A helical minibinder for a Hyalangium acyl carrier protein

The target was an acyl carrier protein from Hyalangium: MHRLEPAPRRGPALDRDELVAWMQDAIREIRLDLSREQVEEEASLVHDLGFDSLALEGLMARVKARFPSVDLTPWYMRAAQHGQDSLATLVDFLLQMDARNPPREGDET

The starting minibinder, 67 residues long, was: SKKIRAIEFIKIVIDVLEKEIERKIEEAEEEENDEEIIEEIRQLEEPIDELRRFIRELIREIIEELQ

Predicted complex (target, then binder):
């Protein structure tokens, strides 16, 4: 079966500021009680924002919806080993994974 | 303490991964060809085992600091 173009390549490369804003919005949708000021880049998801396992599952479901091929296990392990479970570390992890796994159309765009 | 905070985070992650395993077990019980699902479960068990070992290491270190 010939594969047609599934989706156009995004315009510019993945923008960190956009991903941070997207992540902040996703967190506030899960935790409606949090203000924009509380959801700062360096806030610990668990210790500053009070995420339990249900909230973390919800966030990661949204991450997987946007990045369907992502493997989150390395982030869990790094965050555990270094005590760094902020949204910034998750954003930076996603940026790193995107750079190592460019879109299927990387050569074509 | 920093070690206690790490243990708290790790326990939450283990709970997330165990819930994912539980869902995959239910999926495998509904499928006649469950080989891929069983492999996915095994892949989730490996990081859980590593995280539990890390918790035990952190607890040992806390106890040593109290002595």
């Amino acid at each position: 079966m010939h594969r047609l173009e599934p989706a156009p390549r995004r315009g510019p490369a993945l923008d960190r500021d956009e991903l941070v804003a997207w992540m902040q919005d996703a967190i506030r949708e899960i935790r409606l009680d949090l203000s924009r000021e509380q959801v700062e880049e360096e806030a610990s998801l668990v210790h500053d924002l009070g995420f339990d396992s249900l909230a973390l599952e919800g966030l990661m479901a949204r991450v997987k919806a946007r990045f369907p091929s992502v493997d989150l296990t390395p982030w869990y392990m790094r965050a555990a080993q270094h005590g760094q479970d902020s949204l910034a570390t998750l954003v930076d992890f996603l940026l790193q994974m995107d750079a190592r796994n460019p879109p299927r159309e990387g050569d074509e765009t | 303490s920093k070690k206690i905070r790490a243990i708290e985070f790790i326990k939450i992650v283990i709970d997330v991964l165990e819930k994912e395993i539980e869902r995959k077990i239910e999926e495998a019980e509904e499928e006649e060809n469950d080989e891929e699902i069983i492999e996915e479960i095994r892949q989730l068990e490996e990081p859980i085992d590593e995280l539990r070992r890390f918790i035990r290491e952190l607890i040992r270190e806390i106890i040593e600091e109290l002595q």

The binder laid two helices against a site that included the target's nonpolar Val46, Leu56, Tyr76, Met77 and Ala80, along with its polar His47, Ser53, Glu57, Lys64 and Gln81. Every structure and binding outcome here was computed, not measured. Each trial was built on the best design so far, the parent sequence.

The first trial was p.Arg5His/p.Asp15Glu/p.Leu17Ala. In the binder's first helix, Arg5 had lain against target His47, Asp15 had hydrogen-bonded to target Ser53, and Leu17 had touched target Tyr76. Benchmarked against the parent sequence, the variant ranked lower for predicted binding. His5 and Glu15 preserved their contacts, but Ala17 fell short of the tyrosine, suggesting a cost in nonpolar packing.

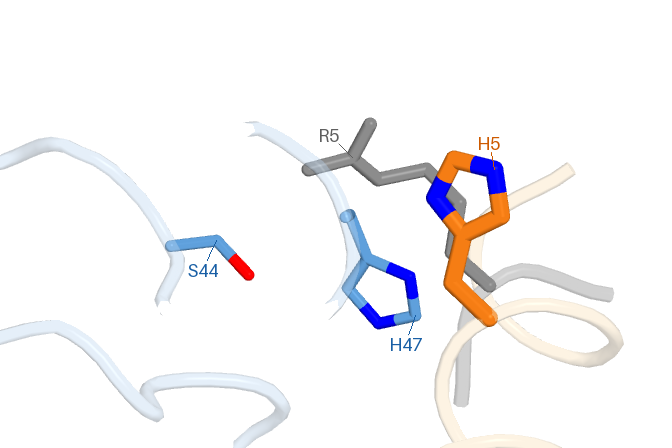
The p.Arg5His replacement near target Ser44 and His47, with the old side chain gray, the new one orange and target residues blue. Each close-up shows one of several predicted models, with close polar atoms joined by dashes; the description keeps to bonds found in a majority of the models.

Next came p.Glu8Ser/p.Leu51Trp. Binder Glu8 had hydrogen-bonded to target His47, while Leu51, in the second helix, had rested on target Met77. With these replacements, the binder was predicted to grip far worse. Ser8 lost the histidine. Trp51 reached target Tyr76 as well as Met77, but binder Glu50 lost Met77, so the large ring may have crowded the interface.

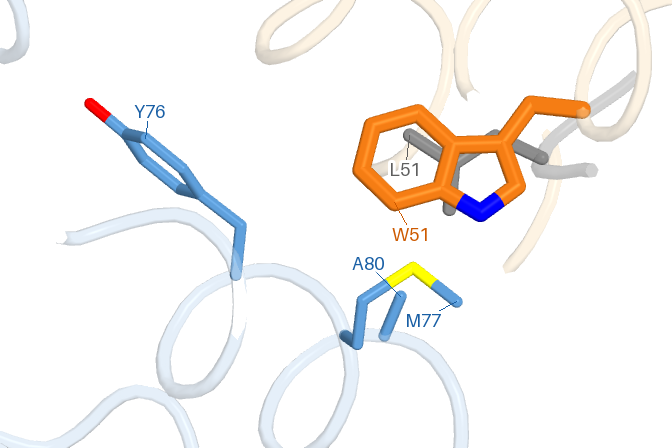
The p.Leu51Trp replacement with target Tyr76, Met77 and Ala80.

The third trial, p.Pro47Ala/p.Phe54Leu, altered the second helix, where binder Pro47 had met target Thr73 and Phe54 had met target Gln81. The computed verdict was stabilizing for binding, and this became the parent sequence. Ala47 only grazed the target, while Leu54 kept Gln81 and added target Ala80. Leucine may have fitted more snugly, or removing proline may have steadied the helix.

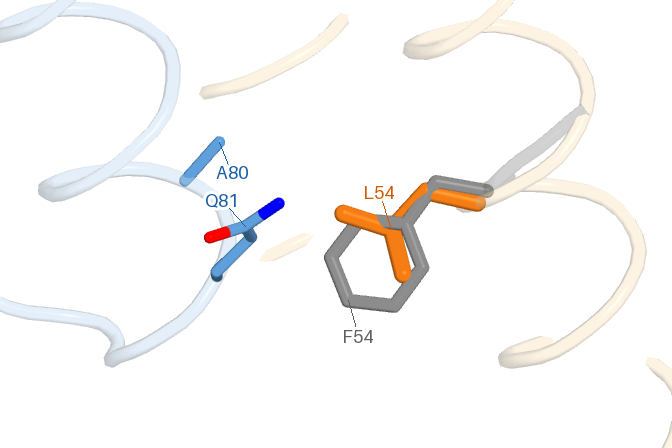
The p.Phe54Leu replacement beside target Ala80 and Gln81.

In p.Glu8Ile/p.Ile12Lys/p.Val16Lys, the outgoing residues lined the first helix: Glu8 on target His47, Ile12 on target Val46, Asp52 and Ser53, and Val16 on target Ser53, Leu56 and Glu57. Against the parent sequence, the variant ranked far lower for predicted binding. No reliable arrangement of the complex emerged. Burying lysine charges where nonpolar side chains had sat was a plausible cause.

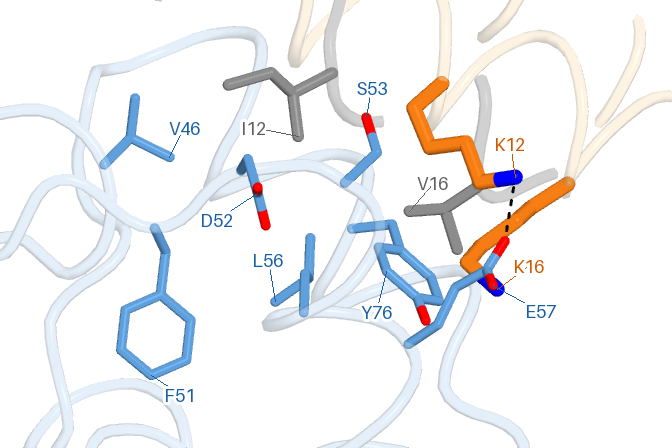
The p.Ile12Lys/p.Val16Lys replacements amid target Val46, Asp52, Ser53, Leu56 and Glu57.

The fifth trial was p.Glu8Asp/p.Phe9His/p.Ile12Phe. Besides the contacts of Glu8 and Ile12, it involved those of binder Phe9, nestled among target Val46, Trp75, Ala79, Ala80 and Asp85. This binder was expected to hold the target far less well. Its placement was too uncertain to read contacts from, though a more polar ring at 9 and a bulkier residue at 12 could each have spoiled the fit.

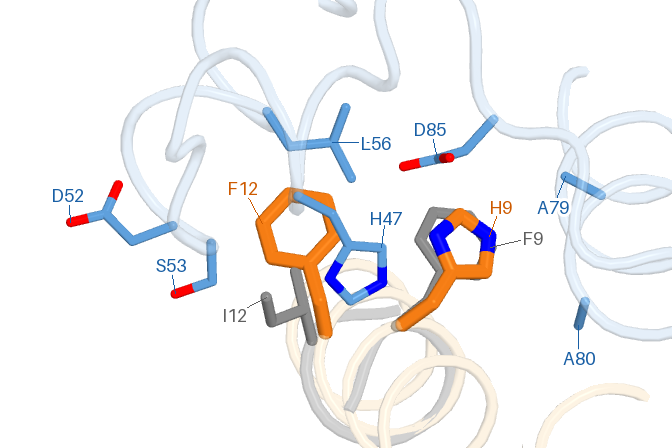
The p.Phe9His/p.Ile12Phe replacements laid onto the parent's pose, near target His47, Ser53, Leu56 and Ala80.

Then came p.Glu8Gln/p.Ile10Leu/p.Leu44Lys. Binder Glu8 had touched target His47, Ile10 had touched target Ala80, and Leu44 had brushed target Thr73. The change was computed to be strongly destabilizing for binding. Leu10 retained Ala80, but Gln8 and Lys44 made no lasting contact. Binder Lys19 also slipped off target Glu57, and Leu54 off Ala80, hinting at a wider shift with no clear single cause.

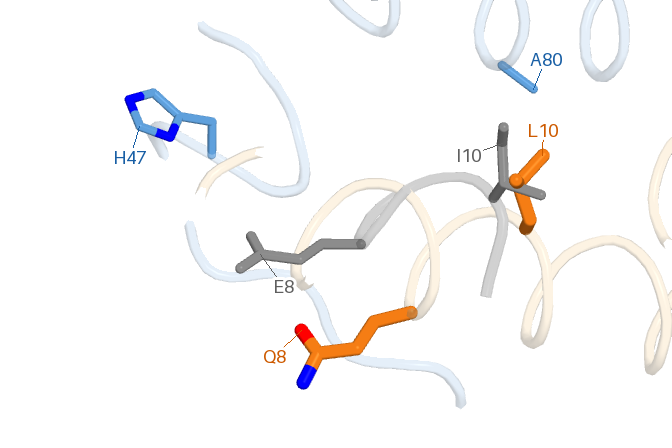
The p.Glu8Gln/p.Ile10Leu replacements with target His47 and Ala80.

The seventh trial, p.Phe9Ile/p.Val13Glu/p.Val16Tyr, replaced the binder's ring beside target Trp75, its valine on target Tyr76 and its valine on target Leu56. Compared with the parent sequence, it ranked far lower for predicted binding. The complex had no dependable pose. A charge at 13 and a large ring at 16 may have been hard to accommodate on this nonpolar surface.

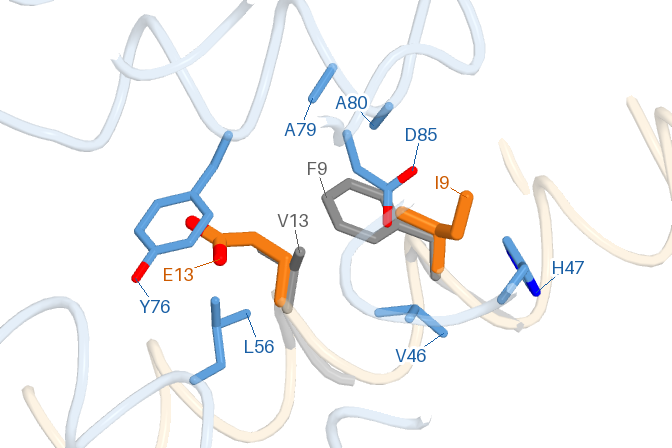
The p.Phe9Ile/p.Val13Glu replacements laid onto the parent's pose, near target Val46, Tyr76, Ala79 and Ala80.

In p.Ile10Phe/p.Glu20Asp, binder Ile10 had leaned on target Ala80, and Glu20 had formed a salt bridge with target Lys64. With this pair, the modelled grip was far weaker. The shorter Asp20 scarcely reached the lysine. Phe10 stayed on Ala80, but binder Leu54 lost both Ala80 and Gln81, as though the ring had wedged the second helix away.

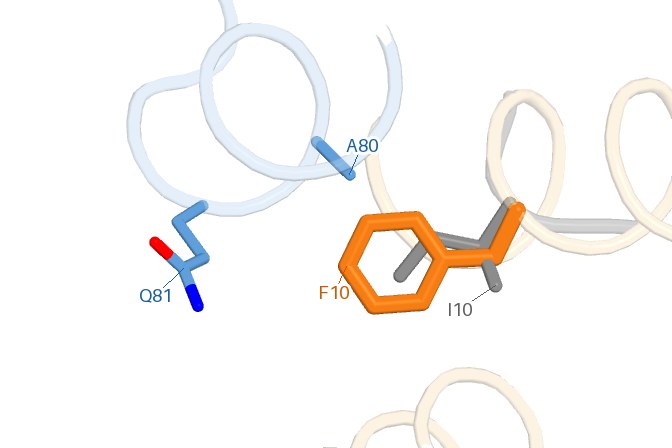
The p.Ile10Phe replacement beside target Ala80 and Gln81.

The ninth trial was p.Ala6Lys/p.Val16Ile. Binder Ala6 had made no steady contact, while Val16 had sat on target Ser53, Leu56 and Glu57. The predicted effect on binding was stabilizing, and both replacements entered the parent sequence. Lys6 hydrogen-bonded to the backbone of target Gln81 and lay along His82 and Gly83. Ile16 kept the valine's partners and added target Tyr76. Either extension could have helped, although binder Lys19 no longer packed against Glu57.

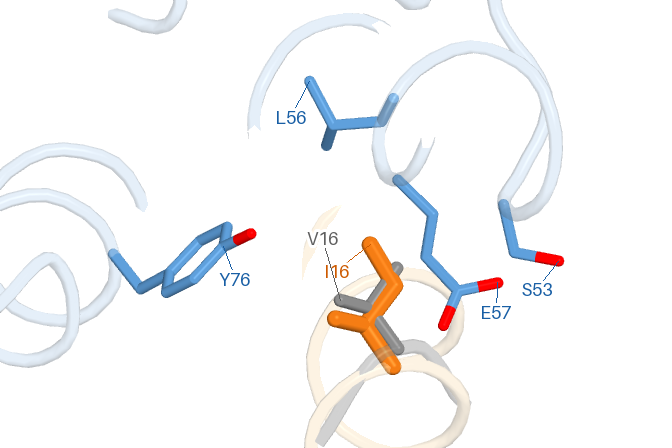
The p.Val16Ile replacement among target Ser53, Leu56, Glu57 and Tyr76.

Next, p.Ile16Phe/p.Glu20Arg replaced that isoleucine, lying between target Leu56 and Tyr76, and the glutamate paired with target Lys64. Benchmarked against the parent sequence, the variant ranked far lower for predicted binding. Phe16 additionally reached target Met60, but Arg20 could not pair with a lysine, and binder Lys19 lost a salt bridge to target Glu57. Charge reversal and excess bulk probably outweighed the added contact.

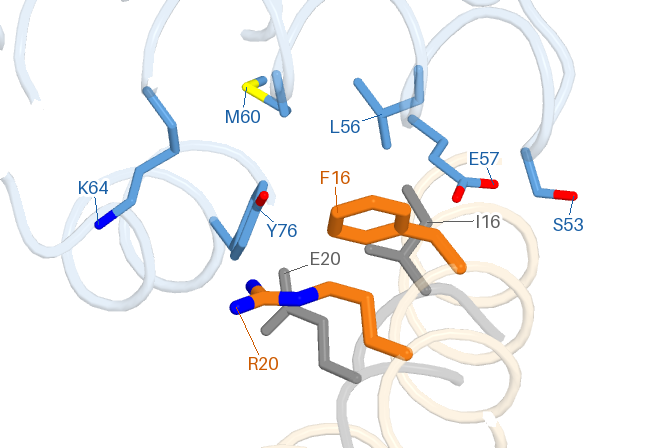
The p.Ile16Phe/p.Glu20Arg replacements with target Leu56, Glu57, Met60, Lys64 and Tyr76.

The eleventh trial was p.Glu8Thr/p.Asp49Glu. Binder Glu8 had hydrogen-bonded to target His47, and Asp49 had no regular partner on the target. This binder was predicted to grip about as well as before, and the parent sequence stayed. Thr8 rested on the histidine without the hydrogen bond, and Glu49 remained uninvolved. That bond therefore seemed dispensable.

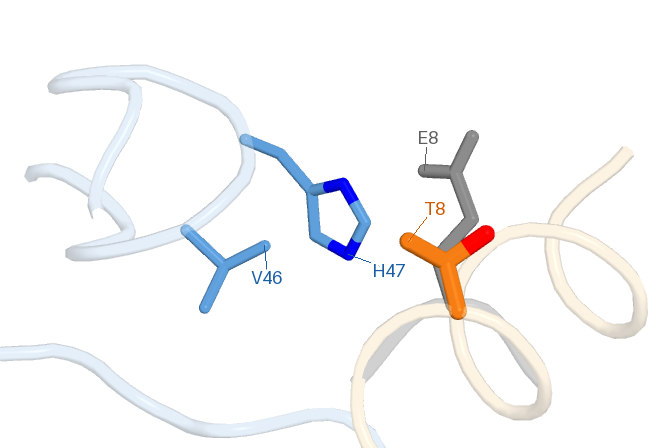
The p.Glu8Thr replacement near target Val46 and His47.

In p.Ile12His/p.Glu18Lys, binder Ile12 had covered target Val46, Asp52 and Ser53, whereas Glu18 had been clear of the target. The computed verdict was destabilizing for binding. His12 kept those neighbors and even hydrogen-bonded to the Ser53 backbone, while Lys18 made no stable contact. The new bond probably did not repay the burial of a polar ring.

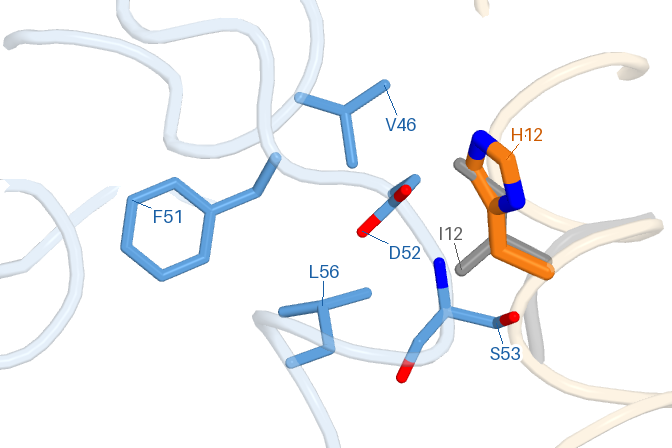
The p.Ile12His replacement with target Val46, Asp52 and Ser53.

The thirteenth trial was p.Arg5Gly/p.Lys6Trp. Binder Arg5 had engaged target His47, and Lys6 the target's stretch from Gln81 to Gly83. Relative to the parent sequence, predicted binding ranked lower. Trp6 covered the same stretch and hydrogen-bonded to the Ala80 backbone, but Gly5 hardly met the target. Despite gains on the second helix, binder Leu17 left target Tyr76, and the salt bridges of binder Glu20 and Arg23 disappeared. The first helix may have tilted or loosened.

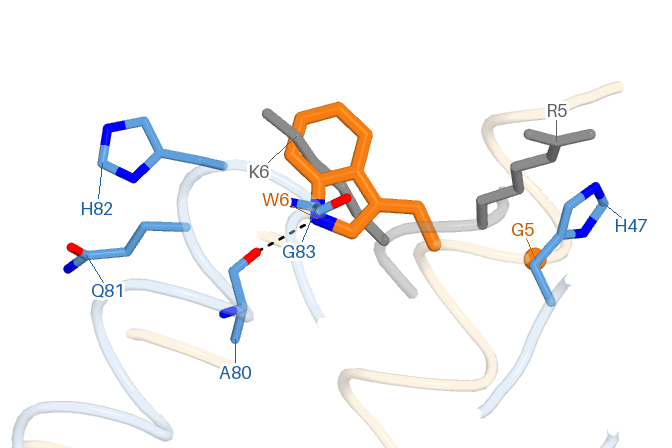
The p.Arg5Gly/p.Lys6Trp replacements with target His47, Ala80, Gln81, His82 and Gly83.

Then came p.Phe9Arg/p.Glu50Leu, replacing the binder's ring between target Val46 and Trp75 and its glutamate on target Met77. With these, the expected grip was about the same, and neither was kept. Arg9 lay along target Val46, His47, Gly83 and Asp85 and hydrogen-bonded to the Ala79 backbone, while Leu50 moved to target Gln81. Arginine's long stem may have partly substituted for the ring. New packing on target Met77 and Ala80 perhaps offset lost contacts with target Tyr76 and Lys64.

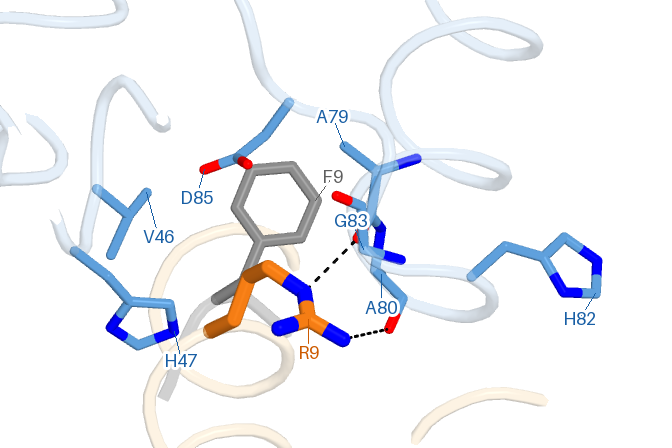
The p.Phe9Arg replacement among target Val46, His47, Ala79, Gly83 and Asp85.

The fifteenth trial, p.Phe9Ser/p.Glu50Arg/p.Leu51Met, again replaced the ring beside target Trp75, together with the binder's Glu50 and Leu51 on target Met77. The change was predicted to be strongly destabilizing for binding. Arg50 and Met51 both held Met77, but Ser9 offered only a hydrogen bond to target His47. Leaving the ring's space unfilled was the likeliest cost.

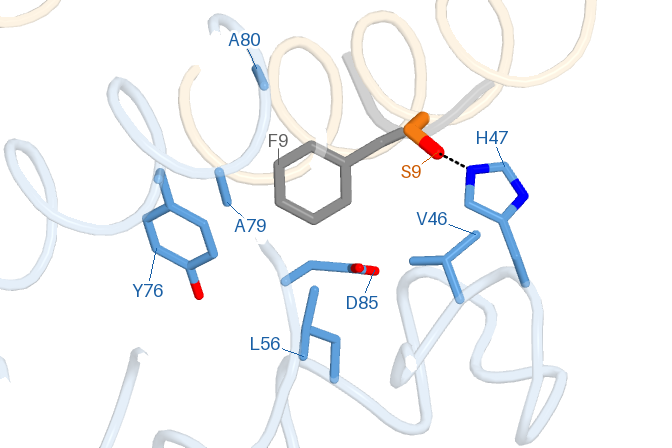
The p.Phe9Ser replacement near target Val46, His47, Ala79, Ala80 and Asp85.

In p.Leu17Ser/p.Leu51Ala, the binder's leucines had rested on target Tyr76 and Met77, respectively. Set against the parent sequence, the variant ranked far lower for predicted binding. Ser17 lost the tyrosine, and Ala51 only skimmed the methionine. Both helices had given up nonpolar contact, which probably explained the drop.

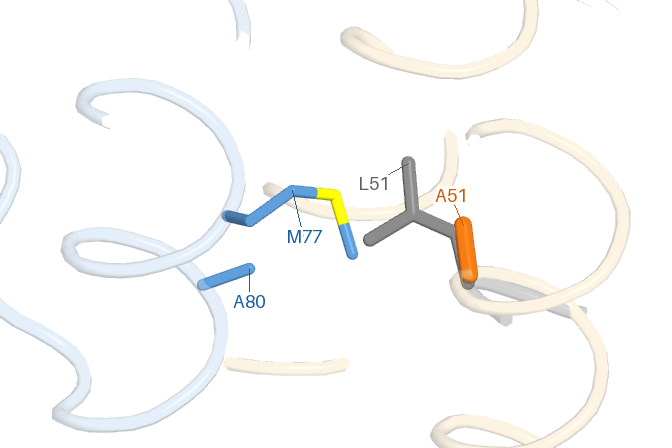
The p.Leu51Ala replacement with target Met77 and Ala80.

The seventeenth trial was p.Ile10Ala/p.Val13Ala/p.Ala28Leu. Binder Ile10 had touched target Ala80, Val13 had touched target Tyr76, and Ala28 had no steady partner. With these replacements, the binder was predicted to grip better, and they were carried forward. Ala10 just brushed Ala80, Ala13 stayed on Tyr76, and Leu28 remained off the interface. Binder Phe9 now reached Tyr76 too, suggesting that smaller neighbors let the helix settle closer, though no replacement was tested alone.

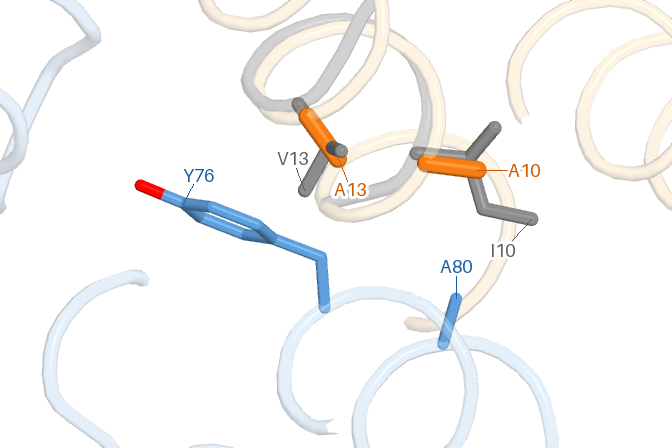
The p.Ile10Ala/p.Val13Ala replacements beside target Tyr76 and Ala80.

That variant was the best overall, with a confidently modelled interface and far better predicted binding than the starting design. It carried p.Ala6Lys/p.Ile10Ala/p.Val13Ala/p.Val16Ile/p.Ala28Leu/p.Pro47Ala/p.Phe54Leu.

Its sequence was: SKKIRKIEFAKIAIDILEKEIERKIEELEEEENDEEIIEEIRQLEEAIDELRRLIRELIREIIEELQ

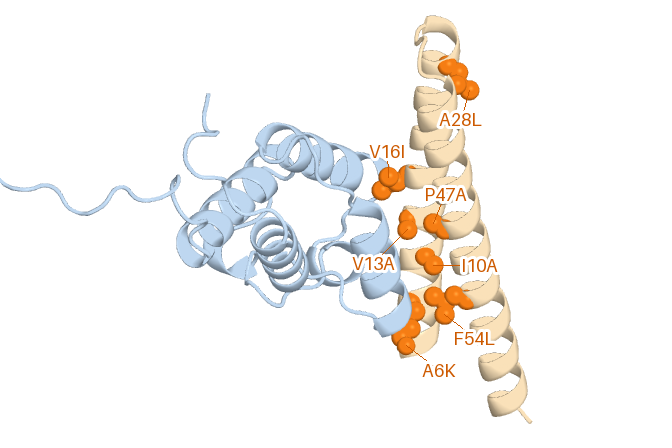
The whole final complex, with the target pale blue, the binder pale orange and side chains differing from the start as orange spheres.

So what did this target want? Since replacements always came in groups, the lessons for single positions were inferences. The predictions favored a nonpolar face of well-matched sizes. Binder position 9 needed a large side chain beside target Val46, Tyr76 and Ala80, with phenylalanine retained and arginine apparently tolerated. Isoleucine suited 12, against target Val46, and 16, against target Leu56 and Tyr76. Alanine suited 10 and 13, while leucines at 17, 51 and 54 covered target Tyr76, Met77 and Ala80.

Around that face, the predictions favored polar partners: binder Arg5 at target His47, Lys6 at the backbone of target Gln81, Asp15 at target Ser53, Lys19 and Arg23 at target Glu57, and Glu20 at target Lys64. Position 8 accepted glutamate or threonine against target His47. The designs predicted to bind worse suggested avoiding charges at binder positions 12, 13 and 16, aromatic rings at 10, 12, 16 and 51, small residues at 9, 17 and 51, and a shortened or positive side chain at 20.